# Fitting a nanobody to the loops and helices of an iron-sulfur protein

How does a binder cover exposed hydrophobic side chains while also satisfying the backbone groups and charged residues around them? That is the problem at this site on a 4Fe-4S dicluster domain-containing protein from Eubacteriales, and the binder is a nanobody (VHH). The structures are computed, and every verdict on binding is a forecast from a modelled interface, not a measurement.

Target sequence: MKLISPDTTKCVKCYACTEVCPMKVIGISASGFPEPKSYAYRLCINCGYCVDICVFDALHHKVRKQRSSDPGAAIRRYEEMKKKRKSEQEIK

Starting nanobody: QLQLVESGGGLVQAGGSMRLSCAASRNYDDAAWGWHRQAPGKQRELVAKIDGDETYYADSVKGRFTISRDNTKNTVYLQMNSLKVEDTAVYYCAAFDSEDRFAYWGQGTQVTVSS

Backbone model:
């Protein structure tokens, strides 16, 4: 049983879930969908950011089976990561 | 930078209809779009998605809501018919732009369905 699993009918492979994971335990499968890395169960802090940030409600988490009633923390973290990535691209 | 602006929300009587619009700040040939809603005290839920020719609808809105895209205007619509009090929520537009590979959320628009 996987820590996280995508609904492939909803997932668009945007990878926001990998960006927001504070423990970086989400990788990409051979078919291009998000999947847990080998030690994900041990390192995951069950914060739920990955399920909360999914714009298409495609990610299921073994522990966080429902999305947060206030996903704002996940959104703020994702926006911070986007700004950091754009800033690094411009600096070169 | 992609920005999403929702419009069309407001107050409507049960049984009525309303159309929400989500306008993007630039053209995207290959974007995926979705509408979410969050009712007071409830989790945000995906109600509709459009990705090319593929659509998704939550069971609670099937047959009543229709998502559509106007490729010439970078605008996605959510047509909501046969509205129920239970449809009362803040509705958020969301998108994934495959060109820059970023996900985006709008600020939300309030829809209130009165009996």
């Amino acid at each position: 049983m996987k820590l996280i699993s995508p609904d492939t009918t909803k997932c668009v492979k945007c990878y926001a879930c990998t960006e927001v994971c504070p423990m970086k335990v989400i990788g990409i499968s051979a078919s291009g969908f998000p999947e847990p890395k080998s030690y994900a169960y041990r390192l995951c802090i069950n914060c739920g950011y990955c399920v909360d940030i999914c714009v298409f409600d495609a990610l299921h988490h073994k522990v966080r089976k429902q999305r947060s009633s206030d996903p704002g923390a996940a959104i703020r973290r994702y926006e911070e990561m986007k700004k950091k990535r754009k800033s690094e691209q411009e600096i070169k | 930078q992609l920005q999403l602006v929702e419009s069309g929300g407001g107050l409507v009587q049960a049984g009525g209809s309303m159309r929400l619009s989500c306008a993007a700040s630039r053209n995207y040939d290959d974007a995926a779009w979705g509408w979410h809603r969050q009712a007071p005290g409830k989790q945000r839920e995906l109600v509709a998605k459009i990705d090319g020719d593929e659509t998704y609808y939550a069971d609670s809105v099937k047959g009543r809501f229709t998502i559509s895209r106007d490729n010439t205007k970078n605008t996605v619509y959510l047509q909501m018919n046969s509205l129920k009090v239970e449809d009362t929520a803040v509705y958020y537009c969301a998108a994934f732009d495959s060109e820059d590979r970023f996900a985006y959320w709008g600020q939300g628009t309030q829809v209130t369905v009165s009996s």

Numbering runs sequentially along each chain and follows no antibody scheme. Each variant is compared with the baseline, the best design up to that point. Residues belong to the nanobody unless marked as the target's.

## CDR3 and CDR2

What happens when CDR3 takes A95V/R101W/A103P?

Prediction: the trio is expected to enhance affinity and becomes the baseline. Arg101 only skims the target, whereas Trp101 rests on target Cys14 and hydrogen-bonds through its backbone to target Tyr78. Pro103 trades alanine's backbone bonds to target Tyr78 and Lys82 for contact with target Ile53, and Val95 just reaches target Val55. Added nonpolar contact may help, but no single replacement can be credited.

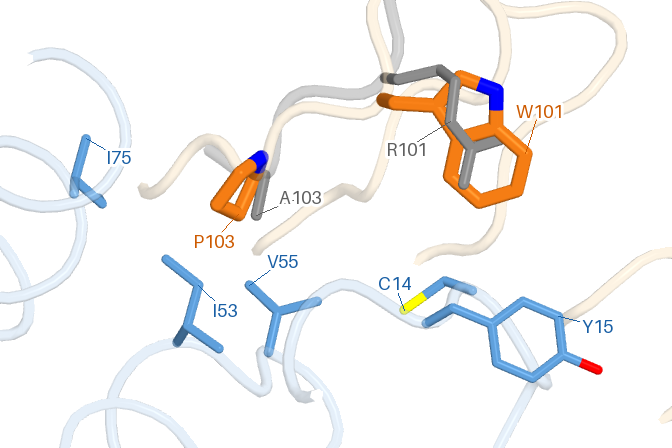
R101W/A103P near target Cys14, Tyr15 and Ile53, with old side chains gray, new ones orange and target residues blue. The close-ups each come from a single predicted structure, whose polar contacts are dashed; only those that persist from model to model count as bonds in the text.

What does D51L/S98L do?

Prediction: the pair is expected to enhance affinity, and both leucines join the baseline. Leu51 lies against target Val12, as aspartate does, while Leu98 grazes target Cys14 where serine has no lasting contact. Hydrocarbon plausibly suits these nonpolar neighbours better than a carboxylate or hydroxyl.

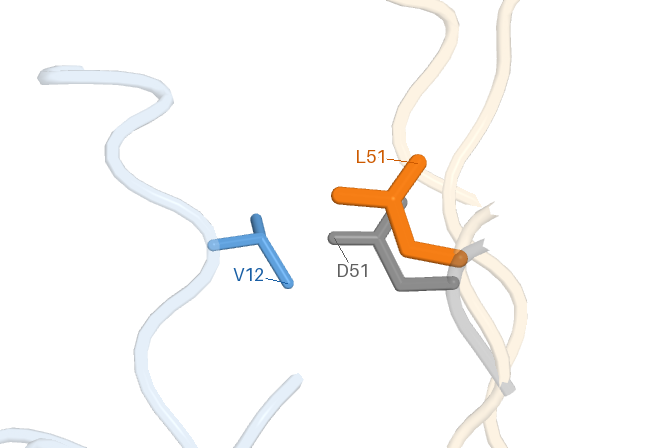
D51L beside target Val12.

## Around target Val12, Val55 and Phe56

How does A32L/K49V fare?

Prediction: it is expected to reduce affinity sharply, so the baseline stands. Ala32 in CDR1 sits against target Val12 and Phe56, and Lys49 in CDR2 hydrogen-bonds to the backbone of target Thr9 and Lys10. The variant cannot be placed reliably. Leucine may crowd the site, and valine's side chain cannot make those bonds.

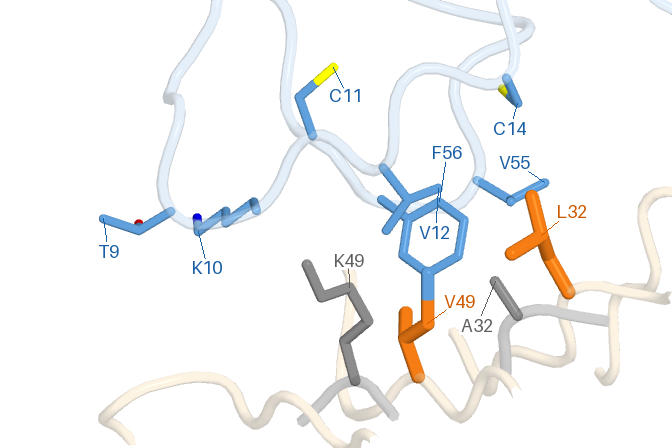
A32L/K49V among target Thr9, Lys10, Val12 and Phe56.

And A94H by itself?

Prediction: a large reduction in affinity is expected. Ala94 lightly brushes target Val55, and with histidine no dependable binding arrangement emerges. There may be too little room for a ring.

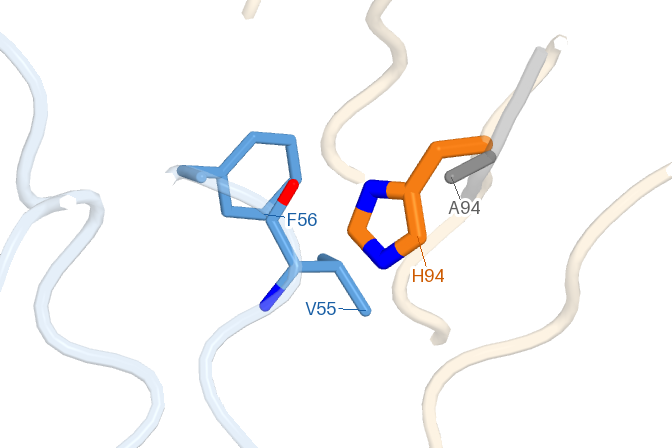
A94H overlaid on the baseline complex, near target Val55 and Phe56.

What follows from A94W/F102I/P103V?

Prediction: this set is expected to reduce affinity greatly. In the baseline, Phe102 lies along target Ile75, Tyr78 and Glu79, and Pro103 now meets target Tyr78. The variant's placement is uncertain. Crowding at 94 would fit the histidine result, though the other replacements may contribute.

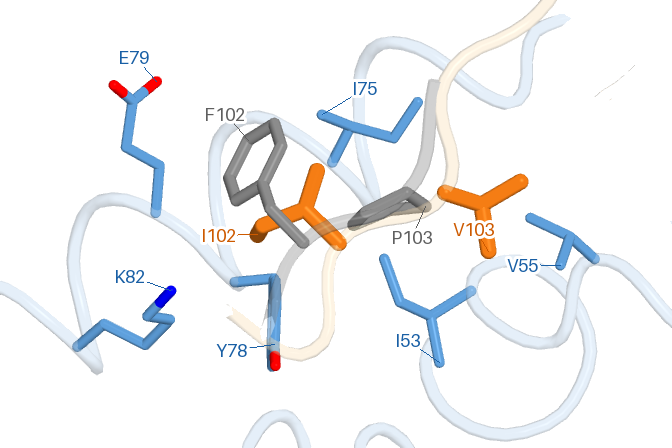
F102I/P103V overlaid on the baseline complex, beside target Ile75, Tyr78 and Glu79.

Where does A32G/D100T lead?

Prediction: affinity is expected to be much reduced. Thr100 keeps aspartate's backbone bond to target Lys82, but Gly32 loses target Val12 and scarcely reaches target Phe56. The missing methyl group, or glycine's flexibility, is a likely cause, although neither replacement is tested alone.

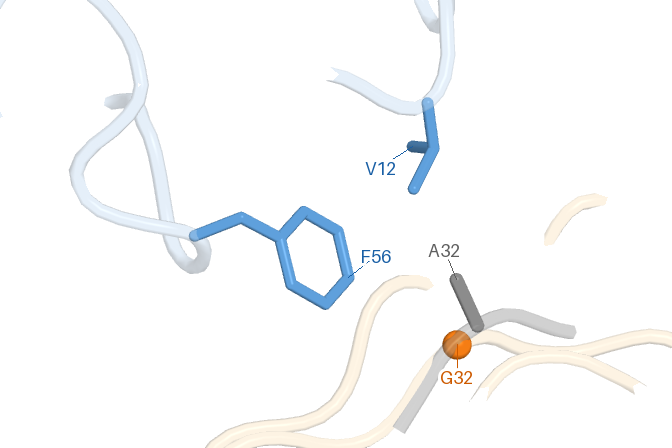
A32G beside target Val12 and Phe56.

What about two valines, K49V/F102V?

Prediction: together they are expected to reduce affinity steeply, and no credible complex results. Besides its hydrogen bonds, Lys49 lays its long chain against target Lys10, Val12 and Phe56. Valine probably cannot fill that double role, but its effect is entangled with the change at 102.

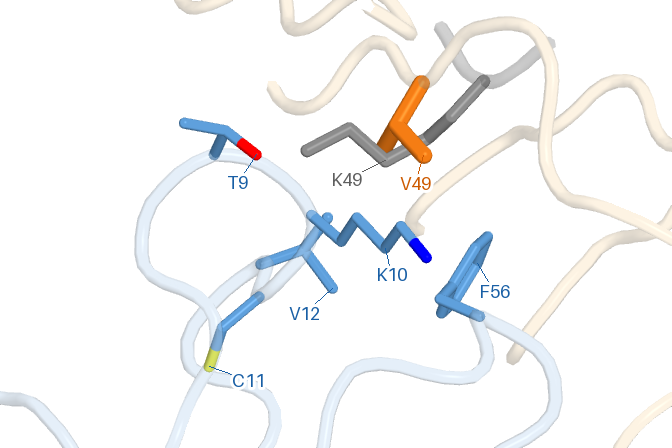
K49V near target Thr9, Lys10, Val12 and Phe56.

How does the site respond to A32M/L51W/P103M?

Prediction: strongly reduced affinity is expected. Ala32 and Leu51 both touch target Val12, and Pro103 touches target Tyr78. Enlarging all three may overfill the interface, though the model is too uncertain to show where.

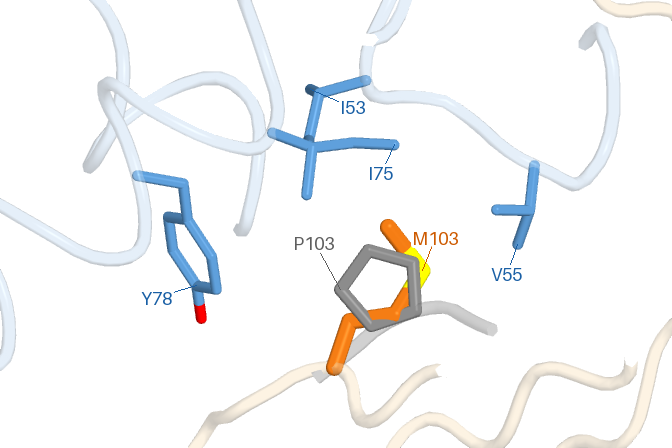
P103M among target Ile53, Val55, Ile75 and Tyr78.

What is the effect of L51V alone?

Prediction: it is expected to reduce affinity, so leucine stays. Leu51 rests on target Val12, whereas Val51 hardly touches it. Both side chains are hydrophobic, which suggests that reach matters here.

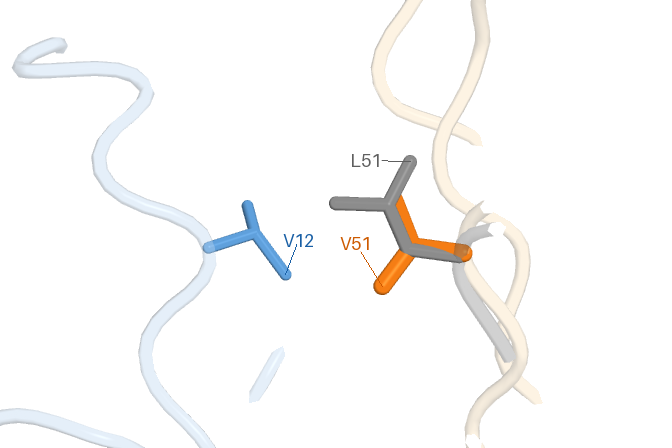
L51V next to target Val12.

## Between target Cys14 and the Tyr78 helix

What does F96T bring?

Prediction: threonine is expected to reduce affinity. Phe96 covers target Cys14, Ala16 and Phe56, and Thr96 retains only the cysteine. Asp100 also loses its hydrogen bond to target Lys82, and Trp101 its bonds to target Cys14 and Tyr78, so the ring may help position the rest of CDR3.

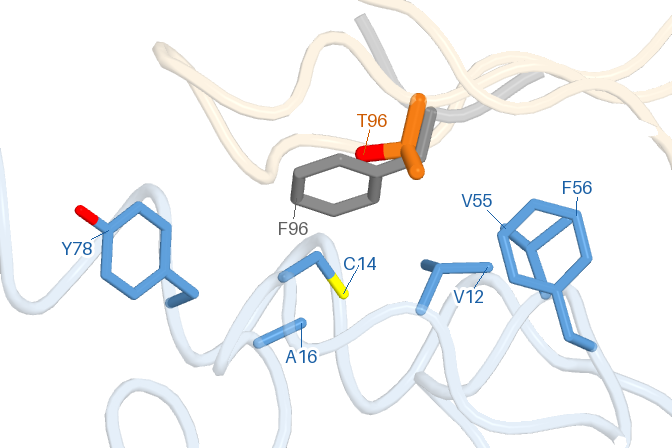
F96T among target Cys14, Ala16 and Phe56.

How does A32Y/W101E/F102I compare?

Prediction: it is expected to reduce affinity severely. In the baseline, Trp101 hydrogen-bonds to the backbone of target Cys14 and lies against target Tyr15, Glu19 and Lys82. The variant has no trustworthy placement, but glutamate could repel target Glu19, and tyrosine may not fit at 32.

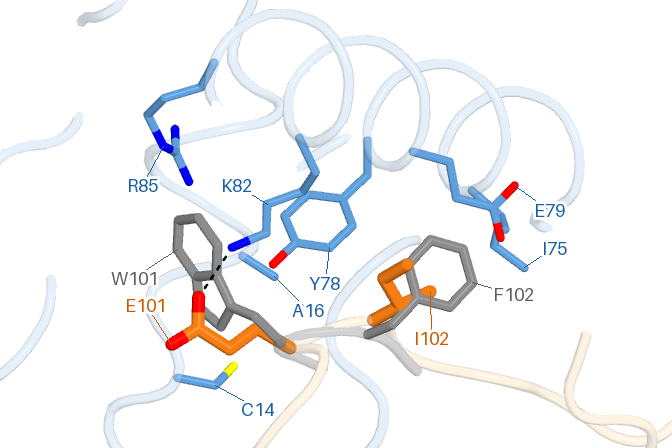
W101E/F102I near target Cys14, Tyr78, Glu79 and Lys82.

What happens with F102A?

Prediction: alanine is expected to enhance affinity and enters the baseline. Phenylalanine's packing against target Ile75, Tyr78 and Glu79 gives way to faint contact with target Tyr78, Glu79 and Lys82, while Pro103 gains target Ile75. Perhaps the loop settles more comfortably against the helix, but the contacts do not fully explain the gain.

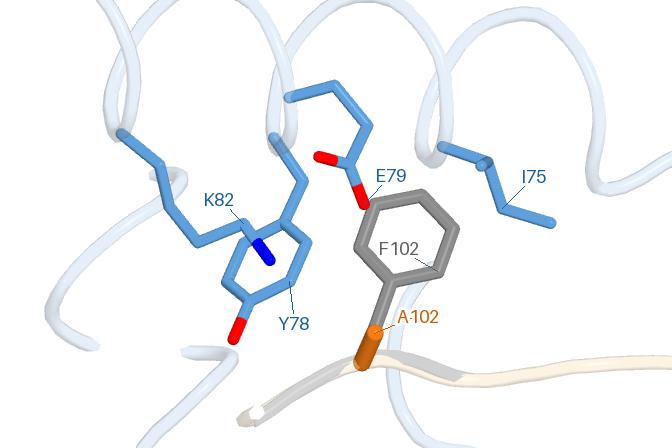
F102A facing target Ile75, Tyr78, Glu79 and Lys82.

And what of F96L?

Prediction: a large reduction in affinity is expected. Phe96 spans target Cys14, Ala16 and Phe56, and with leucine the complex is no longer well defined. The flat ring seems to matter beyond its hydrophobicity, though the contacts leave unexplained why leucine costs so much.

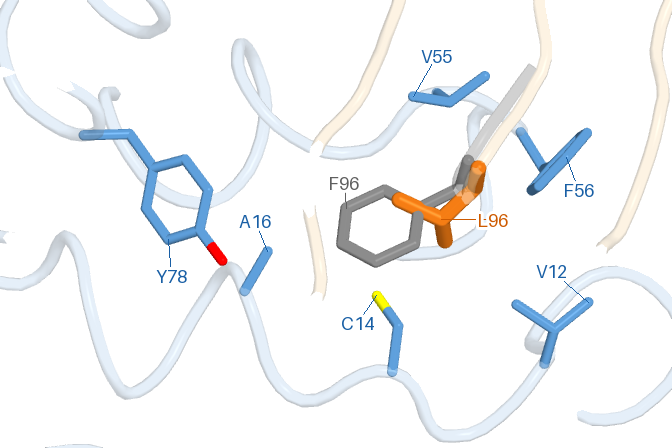
F96L near target Cys14, Ala16 and Phe56.

What comes of F96V/W101R/A102Y?

Prediction: the combination is expected to reduce affinity greatly. Val96 meets target Cys14, Val55 and Phe56 but loses target Ala16. Arg101 forms a salt bridge with target Glu19 but lacks tryptophan's hydrogen bonds to target Cys14 and Lys82. Tyr102 leans on target Lys82, and Pro103 loses target Ile75. The new charge pair apparently cannot offset the combined losses.

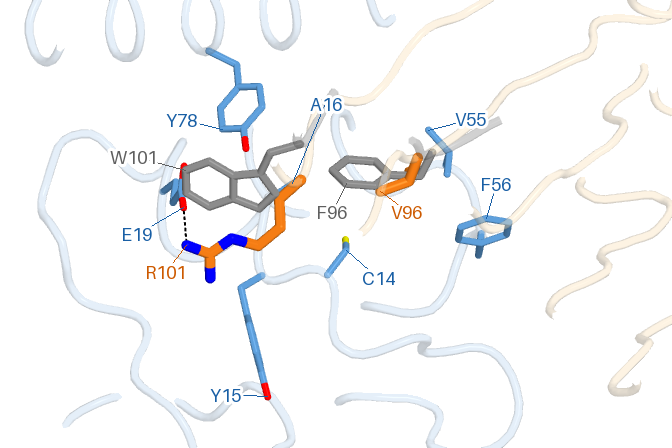
F96V/W101R with target Cys14, Tyr15, Glu19 and Phe56.

## CDR1 together with CDR3

How does the aromatic pair A32Y/L98W fare?

Prediction: affinity is expected to be sharply reduced. Ala32 adjoins target Val12 and Phe56, and Leu98 now rests on target Cys14. Either new ring might obstruct this patch, but there is no reliable structure to say which.

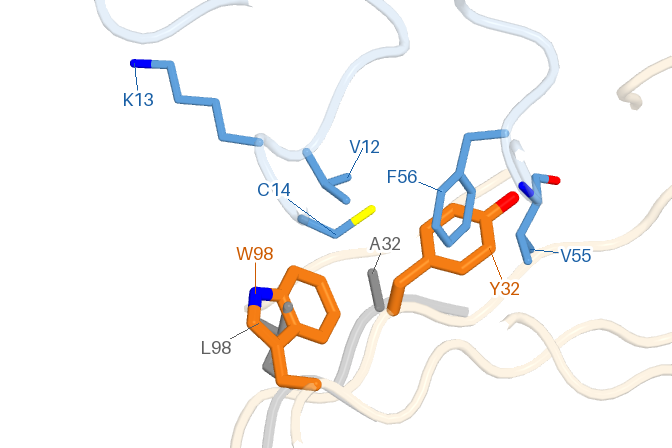
A32Y/L98W overlaid on the baseline complex, near target Val12, Cys14 and Phe56.

What does A32W/P103F do?

Prediction: it is expected to reduce affinity by a wide margin. Large rings replace both the methyl group beside target Val12 and the proline against target Ile75 and Tyr78, leaving the binding geometry unresolved. Crowding and the loss of proline's backbone restraint are both plausible causes.

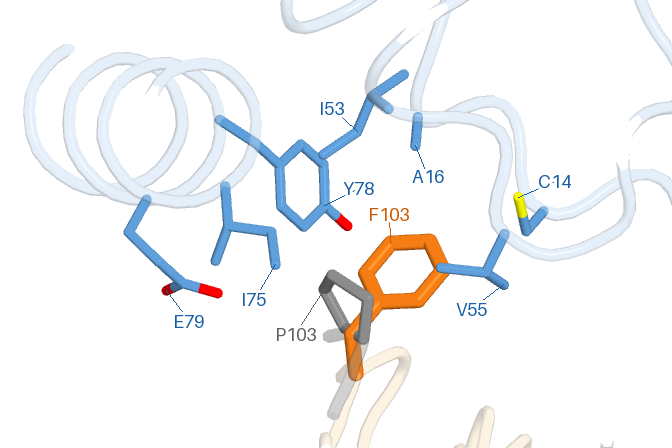
P103F among target Ile53, Val55, Ile75 and Tyr78.

Where does A32Y/W101R/A102P stand?

Prediction: a steep reduction in affinity is expected, and the baseline is kept. No convincing complex emerges. Tyr32 may collide with target Val12 and Phe56, arginine may forfeit tryptophan's bond to target Cys14, and Pro102 could distort the loop.

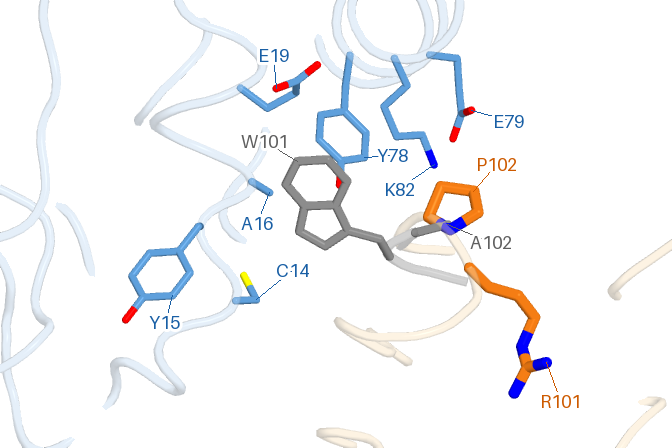
W101R/A102P overlaid on the baseline complex, near target Cys14, Glu19, Tyr78 and Lys82.

## The whole interface

The best design of the series carries D51L/A95V/S98L/R101W/F102A/A103P. Its interface is modelled with confidence, and the replacements together are expected to enhance affinity greatly over the start.

Its sequence: QLQLVESGGGLVQAGGSMRLSCAASRNYDDAAWGWHRQAPGKQRELVAKILGDETYYADSVKGRFTISRDNTKNTVYLQMNSLKVEDTAVYYCAVFDLEDWAPYWGQGTQVTVSS

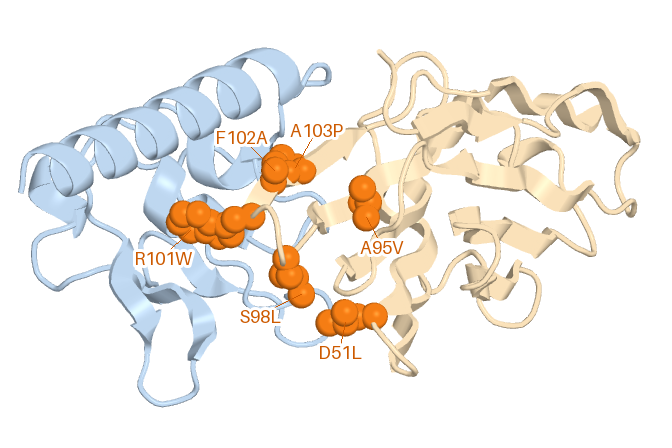
The final complex, with the target pale blue, the nanobody pale orange and side chains that differ from the start as orange spheres.

What, then, does this target want? Over target Val12, Cys14 and Phe56, the predictions favor closely fitted nonpolar side chains: alanine at 32, leucine at 51 and phenylalanine at 96, with Leu98 alongside. Lys49 and Trp101 combine packing with hydrogen bonds to the target's backbone, although neither is tested alone. Along the target's Tyr78 helix, the favored pair is compact, Ala102 and Pro103. The framework contributes too, through unvaried residues such as His36 and Trp105 at target Val55 and Leu46 at target Phe56.

The predictions disfavor histidine at 94, valine at 51, and threonine or leucine at 96. Every variant that alters Ala32, Lys49 or Trp101 is also expected to bind far more weakly, always with other replacements present. On this evidence, the things to avoid are added bulk at 32 and 94 and the loss of reach or ring surface at 49, 51, 96 and 101.